The starting design is a nanobody directed at the nucleoid-associated protein Hoch_6869, a bacterial target.

Target: MSDKNMPDLGNLMNLAQKLQGDVNKLQDELSRMECEASSGGGMVTARVNGEYQVVSIAIDKNVVDPEDVGMLQDLVVAAVNQAMTKMRDTAQQEMAKLTGGINVPGMPKMF

Starting nanobody: QVQLQESGGGLVQAGGSLRLSCAASGNTRYLKRLGWYRQAPGKEREFVAAIRTRGSPKYADSVKGRFTISRDNAKNTVYLQMNSLKPEDTAVYYCASVSEMYWGQGTQVTVSS

Here is the predicted structure of the unmutated complex.
Amino acid sequence: MSDKNMPDLGNLMNLAQKLQGDVNKLQDELSRMECEASSGGGMVTARVNGEYQVVSIAIDKNVVDPEDVGMLQDLVVAAVNQAMTKMRDTAQQEMAKLTGGINVPGMPKMF
Amino acid sequence: QVQLQESGGGLVQAGGSLRLSCAASGNTRYLKRLGWYRQAPGKEREFVAAIRTRGSPKYADSVKGRFTISRDNAKNTVYLQMNSLKPEDTAVYYCASVSEMYWGQGTQVTVSS
Repeated sequence: MSDKNMPDLGNLMNLAQKLQGDVNKLQDELSRMECEASSGGGMVTARVNGEYQVVSIAIDKNVVDPEDVGMLQDLVVAAVNQAMTKMRDTAQQEMAKLTGGINVPGMPKMF
Repeated sequence: QVQLQESGGGLVQAGGSLRLSCAASGNTRYLKRLGWYRQAPGKEREFVAAIRTRGSPKYADSVKGRFTISRDNAKNTVYLQMNSLKPEDTAVYYCASVSEMYWGQGTQVTVSS
């Protein structure tokens, strides 16, 4: 298959280096971000960060009941999983915007 | 592994009543704490009520005194009795585990003025 233009290897290298730098910057920014989600209409709120650590859990005192520990446990699971999903979705969306699509035909793409 | 099926939705006039049912099947250890959630058009899904095998049910403030959640353990069915319905109660109502790992398909409730 003959091409009309040979890739300029110097330009491709510069593009790859810039993209890698931009990815590193985004990863640093995401690692400092926090997301939160609530379960049970606000009974439990979880905050997670971009390193996927649980930063805090806030529990409404009205859900705390020694005779009902299972309810609290389920609400905590729901809040934490929702917060983790939000963080993952945010990170995936931001990375997809930056890389432009390994899957976008015709755009500069180097790896 | 767990299936939840809602029924009982429909159209009702304000001030009226409706009873929703959620038939649960599958691994019953995940069905011990079930609840009702709702999502109105353009709004986020919100908690309505929850019940466990034993103990007091929990309700959102917006429905306390009007809605009653109950359970028939022999039939693995959870009910939501909705009284004094308001147009603001219009939403798709979902049955779900309190951990939110398992969801039904939803049933439409429309309250007309």

Numbering runs sequentially along each chain, without an antibody scheme. The structures here are models, so every effect on binding is a prediction.

The binder sits against a largely helical patch. Its CDR1 residue Arg33 forms a salt bridge with target Asp74, while CDR2 reaches target Asp68 and Met71. CDR3 lies along target Met71, Asp74, Leu75, Val77, Ala78 and Gln82, and framework Phe47 rests on target Gly40 and Met43. Each trial changes the binder and is compared with the reference, the best design so far.

## Trial 1: Ser99

Ser99 lies against target Asp74 and Val77. What does valine in place of Ser99 do?

Result: Predicted affinity is lower. The variant has no reliable pose, so its contacts are unknown. A branched, nonpolar side chain may fit poorly beside the aspartate.

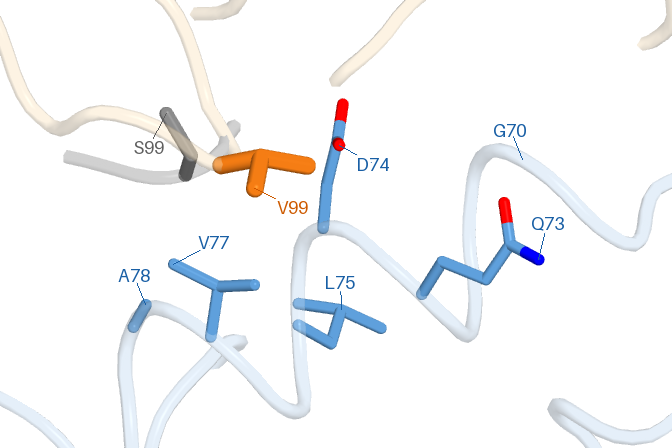
Valine (orange) in place of Ser99 (gray), overlaid on the earlier pose, near target Asp74 and Val77 (blue). Only one of the repeated predictions is pictured each time, with dashes for its possible hydrogen bonds; the text goes by what most predictions agree on, which may be fewer bonds.

## Trial 2: Tyr59

Tyr59 in CDR2 makes no consistent target contact. How does threonine in place of Tyr59 fare?

Result: Predicted affinity is essentially unchanged, and the reference stays. Threonine also makes no consistent contact, which probably explains the indifference.

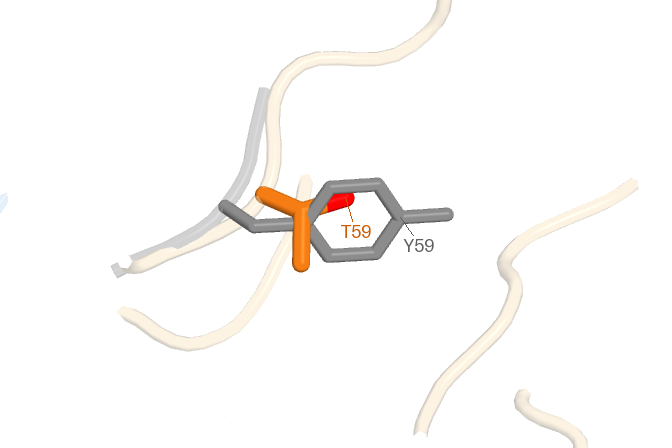
Threonine in place of Tyr59, with no target residue close enough to draw.

## Trial 3: Ala50 and Lys58

In CDR2, Ala50 touches target Met71, and Lys58 grazes target Met43, Asn62, Asp68 and Met71. What follows from serine in place of Ala50 together with arginine in place of Lys58?

Result: The pair is expected to hurt. No dependable pose emerges, and neither change can be blamed individually.

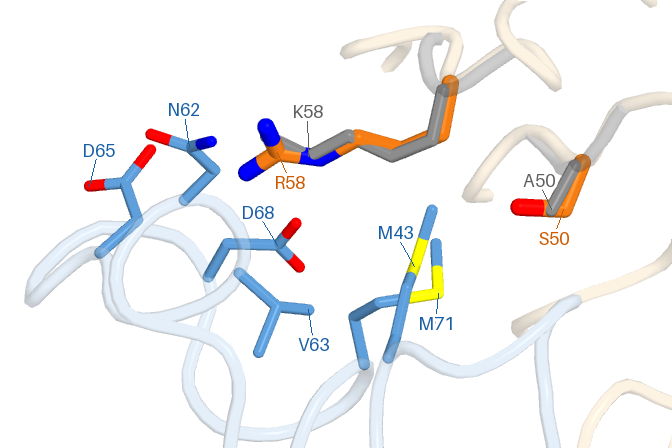
Serine at 50 and arginine at 58, overlaid on the earlier pose, near target Met43, Asp68 and Met71.

## Trial 4: Arg33

Besides its salt bridge, Arg33 hydrogen-bonds to the backbone of target Gly70 and presses against Gly70, Met71 and Asp74. What about isoleucine in place of Arg33?

Result: This is expected to be a weaker binder. Its placement is uncertain, but isoleucine's side chain can supply neither charge nor hydrogen bonds, a likely cause.

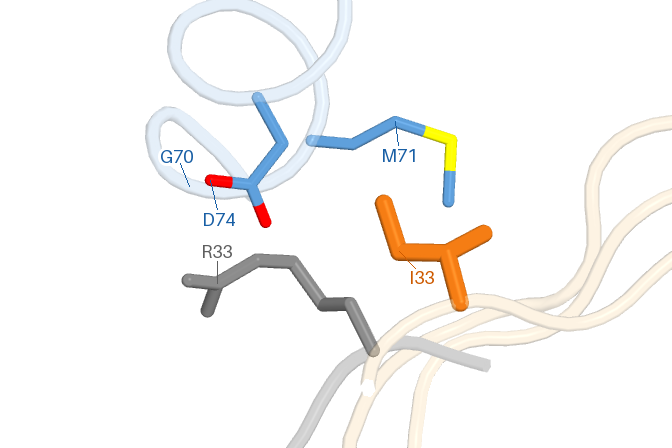
Isoleucine in place of Arg33, near target Gly70, Met71 and Asp74.

## Trial 5: Arg52

Arg52 in CDR2 rests on target Asp68 and forms a salt bridge with it. What is the effect of threonine in place of Arg52?

Result: The change is predicted to boost binding, and the variant becomes the reference. Threonine still touches Asp68, without the salt bridge. The contacts do not explain the gain, though a short side chain may be easier to accommodate.

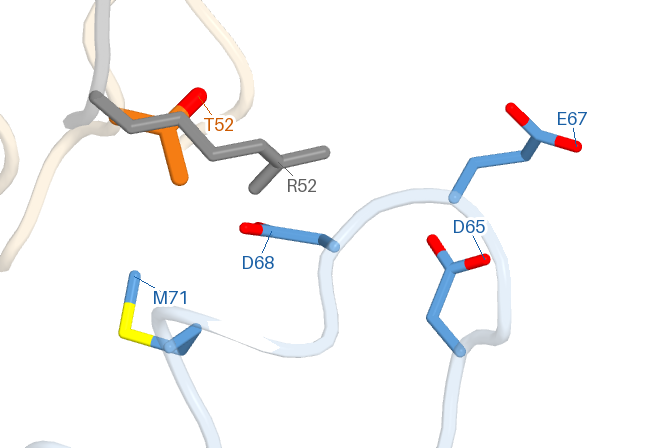
Threonine in place of Arg52, near target Glu67, Asp68 and Met71.

## Trial 6: Ser99

With Ser99 beside target Asp74 and Val77, how does alanine in place of Ser99 compare?

Result: Alanine is predicted to diminish binding. It keeps the Asp74 contact but loses Val77. Like valine, it lacks a hydroxyl, which may matter beside an acidic residue.

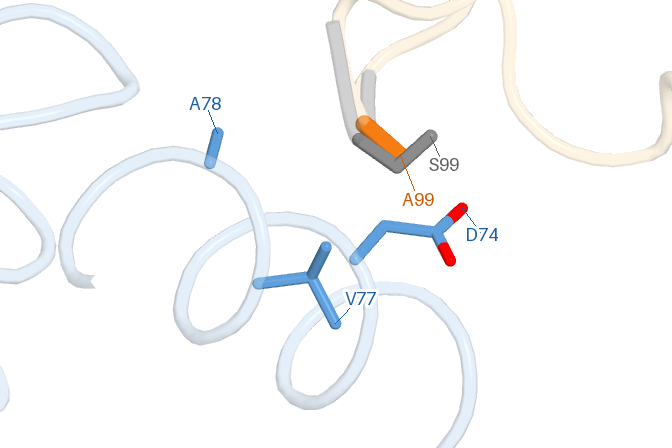
Alanine in place of Ser99, near target Asp74, Val77 and Ala78.

## Trial 7: Lys58

In the current reference, Lys58 leans on target Met43. What does leucine in place of Lys58 bring?

Result: Predicted affinity is higher, so leucine is carried forward. It touches the same methionine, whose nonpolar side chain plausibly prefers an uncharged, greasy partner.

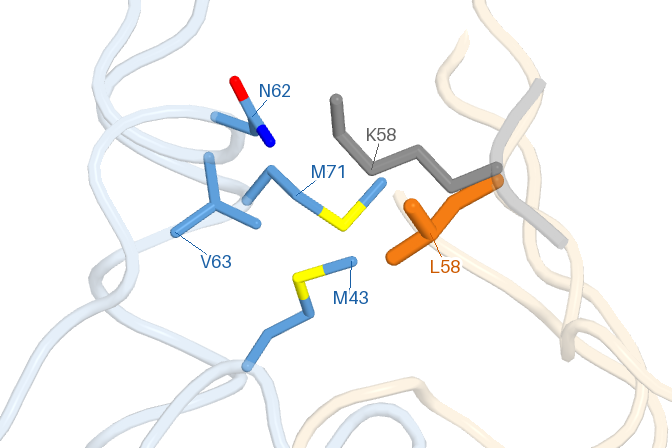
Leucine in place of Lys58, near target Met43, Val63 and Met71.

## Trial 8: Arg33

Arg33 still engages target Gly70, Met71 and Asp74. What happens with threonine in place of Arg33?

Result: The change is expected to hurt. Threonine touches Met71 and hydrogen-bonds to Asp74, but the salt bridge and Gly70 bond disappear. The binder shifts, gaining some contacts while its Val98 leaves target Met71 and Asp74. A neutral hydrogen bond seems a poor substitute for the charge pair.

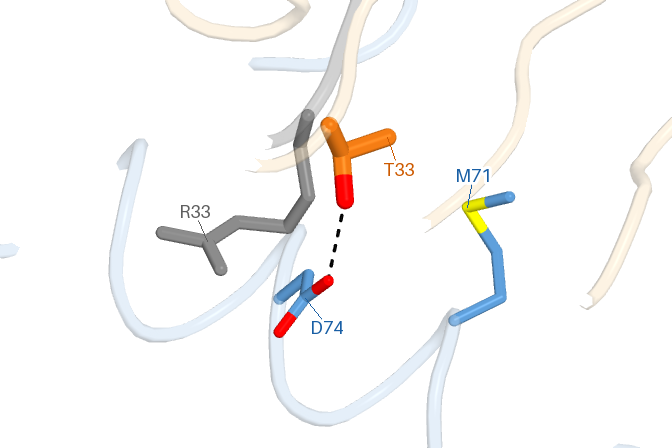
Threonine in place of Arg33, with the old binder overlaid on the new pose, near target Met71 and Asp74.

## Trial 9: Val98

Val98 in CDR3 nestles against target Met71, Asp74 and Leu75. How does isoleucine in place of Val98 perform?

Result: A weaker binder is expected. Isoleucine keeps all these partners, while target Met71 trades contact with binder Thr52 for Ala50. The extra carbon may disturb a snug fit.

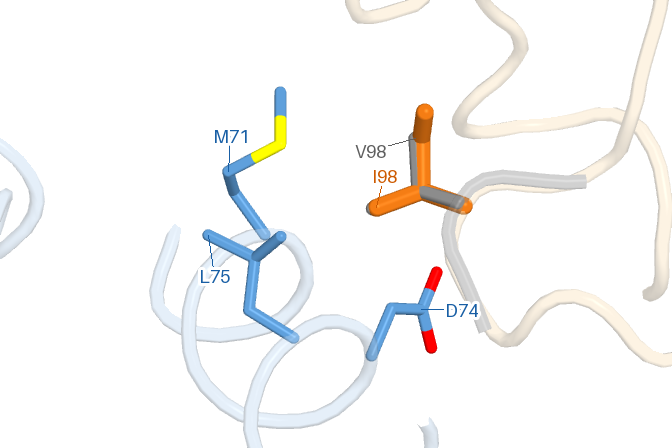
Isoleucine in place of Val98, near target Met71, Asp74 and Leu75.

## Trial 10: Arg33

Given arginine's contacts with target Gly70, Met71 and Asp74, what does tryptophan in place of Arg33 do?

Result: Predicted affinity is much lower, and the model finds no convincing pose. The rigid, uncharged ring cannot form the salt bridge and may also crowd the helix.

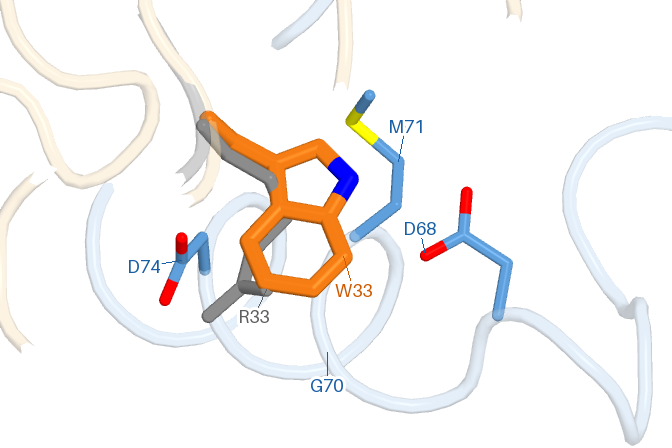
Tryptophan in place of Arg33, overlaid on the earlier pose, near target Gly70, Met71 and Asp74.

## Trial 11: Arg33

What becomes of binding with alanine in place of Arg33, the partner of target Gly70, Met71 and Asp74?

Result: Alanine is predicted to diminish binding. It touches only Met71. The pose moves, bringing binder Lys32 against target Asp74 and taking Leu58 from target Met43 to Val63. This suggests that arginine helps hold the binder in position.

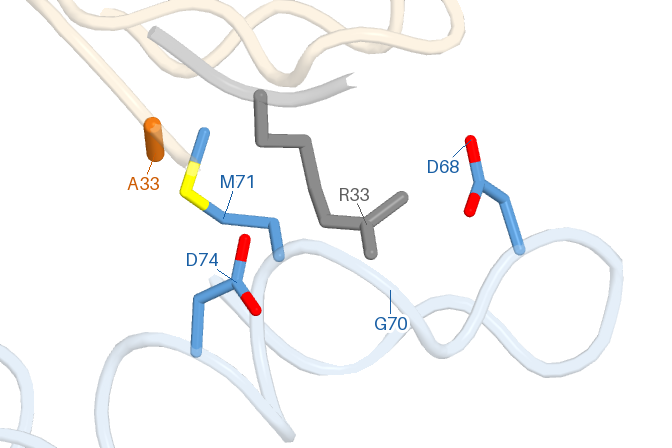
Alanine in place of Arg33, near target Gly70, Met71 and Asp74.

## Trial 12: Arg54 and Pro57

In CDR2, Arg54 lies against target Glu67 and hydrogen-bonds to its backbone, while Pro57 has no lasting target contact. How do lysine in place of Arg54 and threonine in place of Pro57 fare together?

Result: The pair is expected to help, and both changes enter the reference. Lysine keeps the backbone bond but no longer rests on Glu67, threonine makes no lasting contact, and binder Ala50 gains target Met71. The loop may settle better, but neither change can be credited alone.

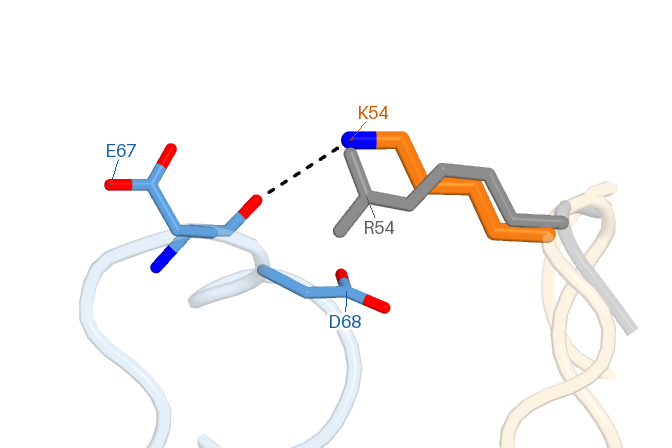
Lysine in place of Arg54, near target Glu67 and Asp68.

## Trial 13: Ile51

Ile51 in CDR2 only brushes target Met71. What comes of asparagine in place of Ile51?

Result: This variant is expected to be a stronger binder and becomes the reference. Asparagine also just brushes Met71. However, binder Thr52 and Lys54 gain contact with target Asp68, Thr52 with a hydrogen bond, while Arg33 leaves Met71. The benefit is probably indirect, through the loop's shape.

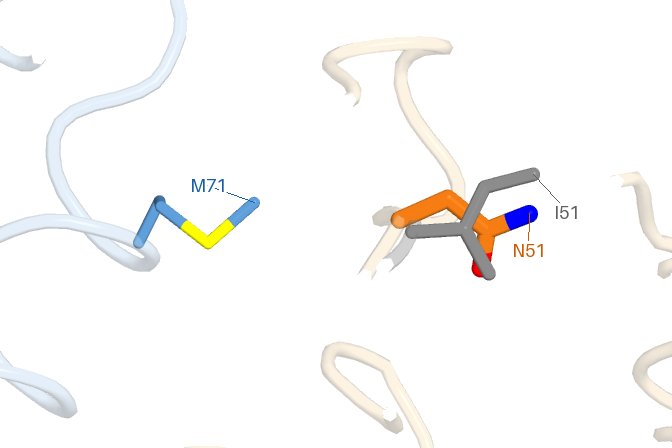
Asparagine in place of Ile51, near target Met71.

## Trial 14: Ser99

Ser99 still meets target Asp74 and Val77. What does alanine in place of Ser99 do in this reference?

Result: Predicted affinity is again lower. Alanine keeps both contacts this time, so losing Val77 cannot be the whole explanation, and the missing hydroxyl remains a candidate. Elsewhere, binder Lys54 loses target Asp68, and Leu58 loses target Gly40.

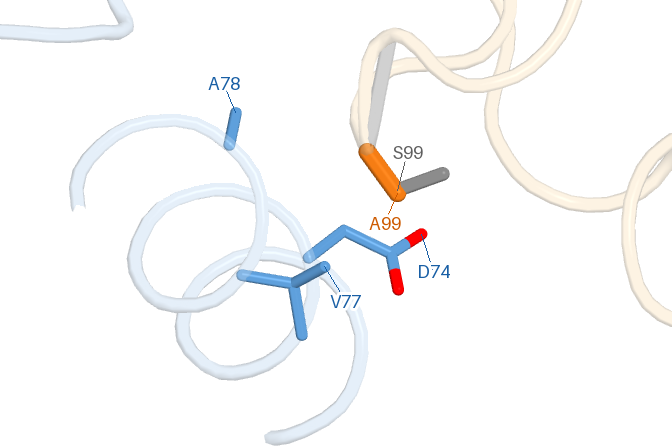
Alanine in place of Ser99, near target Asp74, Val77 and Ala78.

## Trial 15: Lys32 and Arg33

In CDR1, Lys32 has no regular target contact, while Arg33 binds target Gly70 and Asp74. What follows from glycine in place of Lys32 plus threonine in place of Arg33?

Result: Together they are expected to hurt badly. Glycine grazes Asp74, and threonine touches Met71 and hydrogen-bonds to Asp74 and the Gly70 backbone. The lost salt bridge is a likely cause, though this trial cannot separate the changes.

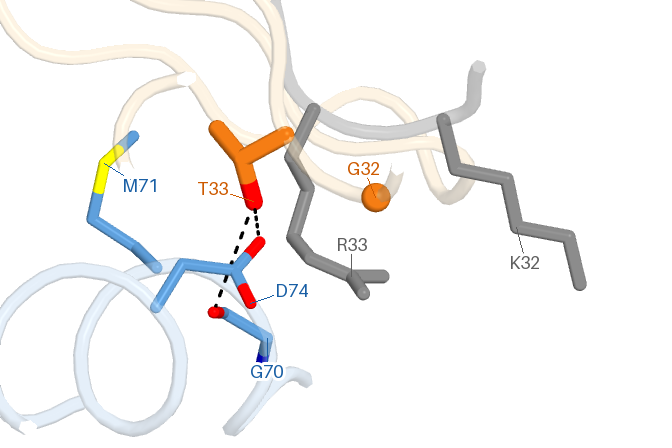
Glycine at 32 and threonine at 33, near target Gly70, Met71 and Asp74.

## Trial 16: Val98

Val98 remains against target Met71, Asp74 and Leu75. How does isoleucine in place of Val98 compare with the reshaped CDR2 present?

Result: Once more it is predicted to diminish binding. Its partners are unchanged, while target Met71 exchanges binder Ala50 for Leu58. The repeat suggests limited room here.

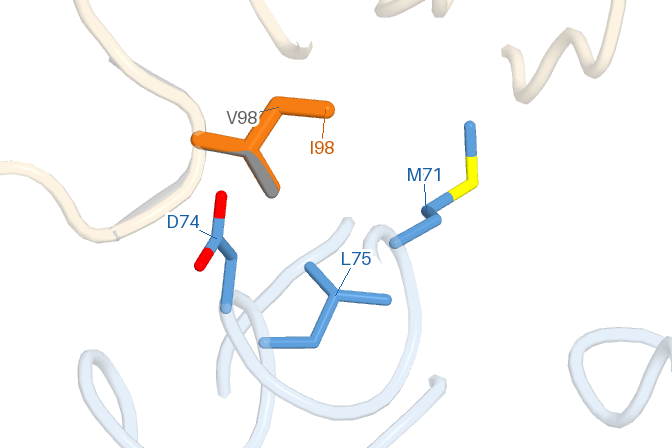
Isoleucine in place of Val98, near target Met71, Asp74 and Leu75.

## Trial 17: Arg33

Arg33 bonds to target Gly70 and Asp74. What does threonine in place of Arg33 do with Lys32 retained?

Result: A much weaker binder is expected. Threonine touches Met71 and hydrogen-bonds to Asp74, but the pose shifts, separating binder Thr52 from target Asp68 and Val98 from target Met71. A large drop therefore needs no change at 32, and probably reflects the loss of arginine's reach and charge.

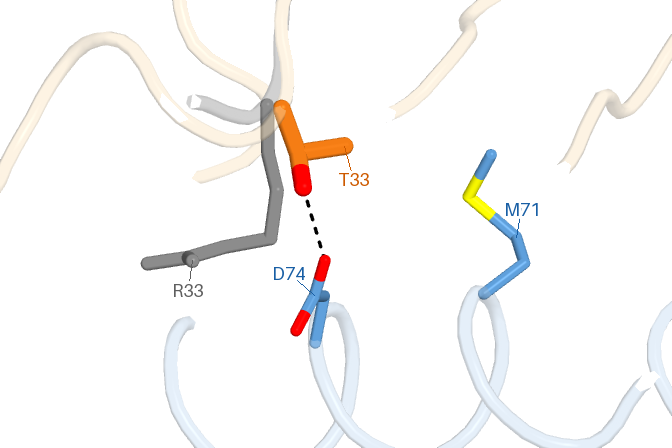
Threonine in place of Arg33, with the old binder overlaid on the new pose, near target Met71 and Asp74.

## What this target wants

The best design comes from trial 13 and carries Asn51, Thr52, Lys54, Thr57 and Leu58. Its predicted affinity is much higher than the starting design's, with moderate confidence in the modelled interface.

Final nanobody: QVQLQESGGGLVQAGGSLRLSCAASGNTRYLKRLGWYRQAPGKEREFVAANTTKGSTLYADSVKGRFTISRDNAKNTVYLQMNSLKPEDTAVYYCASVSEMYWGQGTQVTVSS

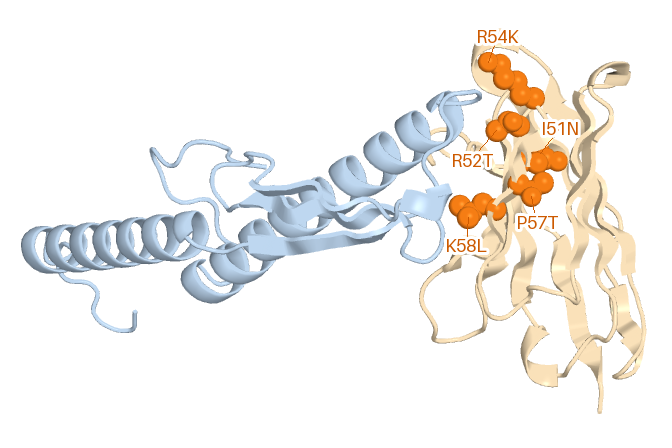
The final complex, with the target pale blue, the binder pale orange and the changed side chains as orange spheres.

The predictions favor arginine at binder position 33, reaching target Asp74 and the Gly70 backbone. In CDR3, they favor compact Val98 against target Met71 and Leu75, and small, polar Ser99 beside target Asp74 and Val77. Binder Glu100 hydrogen-bonds to target Gln82 and Phe47 covers target Gly40 and Gly41, though neither is tested.

In CDR2, they favor short, polar Thr52 at target Asp68, which binder Lys54 and Ser56 also meet, and nonpolar Leu58 on target Met43. Asn51 appears to support this arrangement indirectly, while Ala50 touches target Met71. Lys54 and Thr57 are supported only as a pair.

The changes to avoid are uncharged replacements at 33, extra bulk at 98, nonpolar side chains at 99, and serine at 50 combined with arginine at 58. Salt bridges need judging individually: the predictions favor keeping the one to target Asp74, yet improve when threonine replaces the one to Asp68.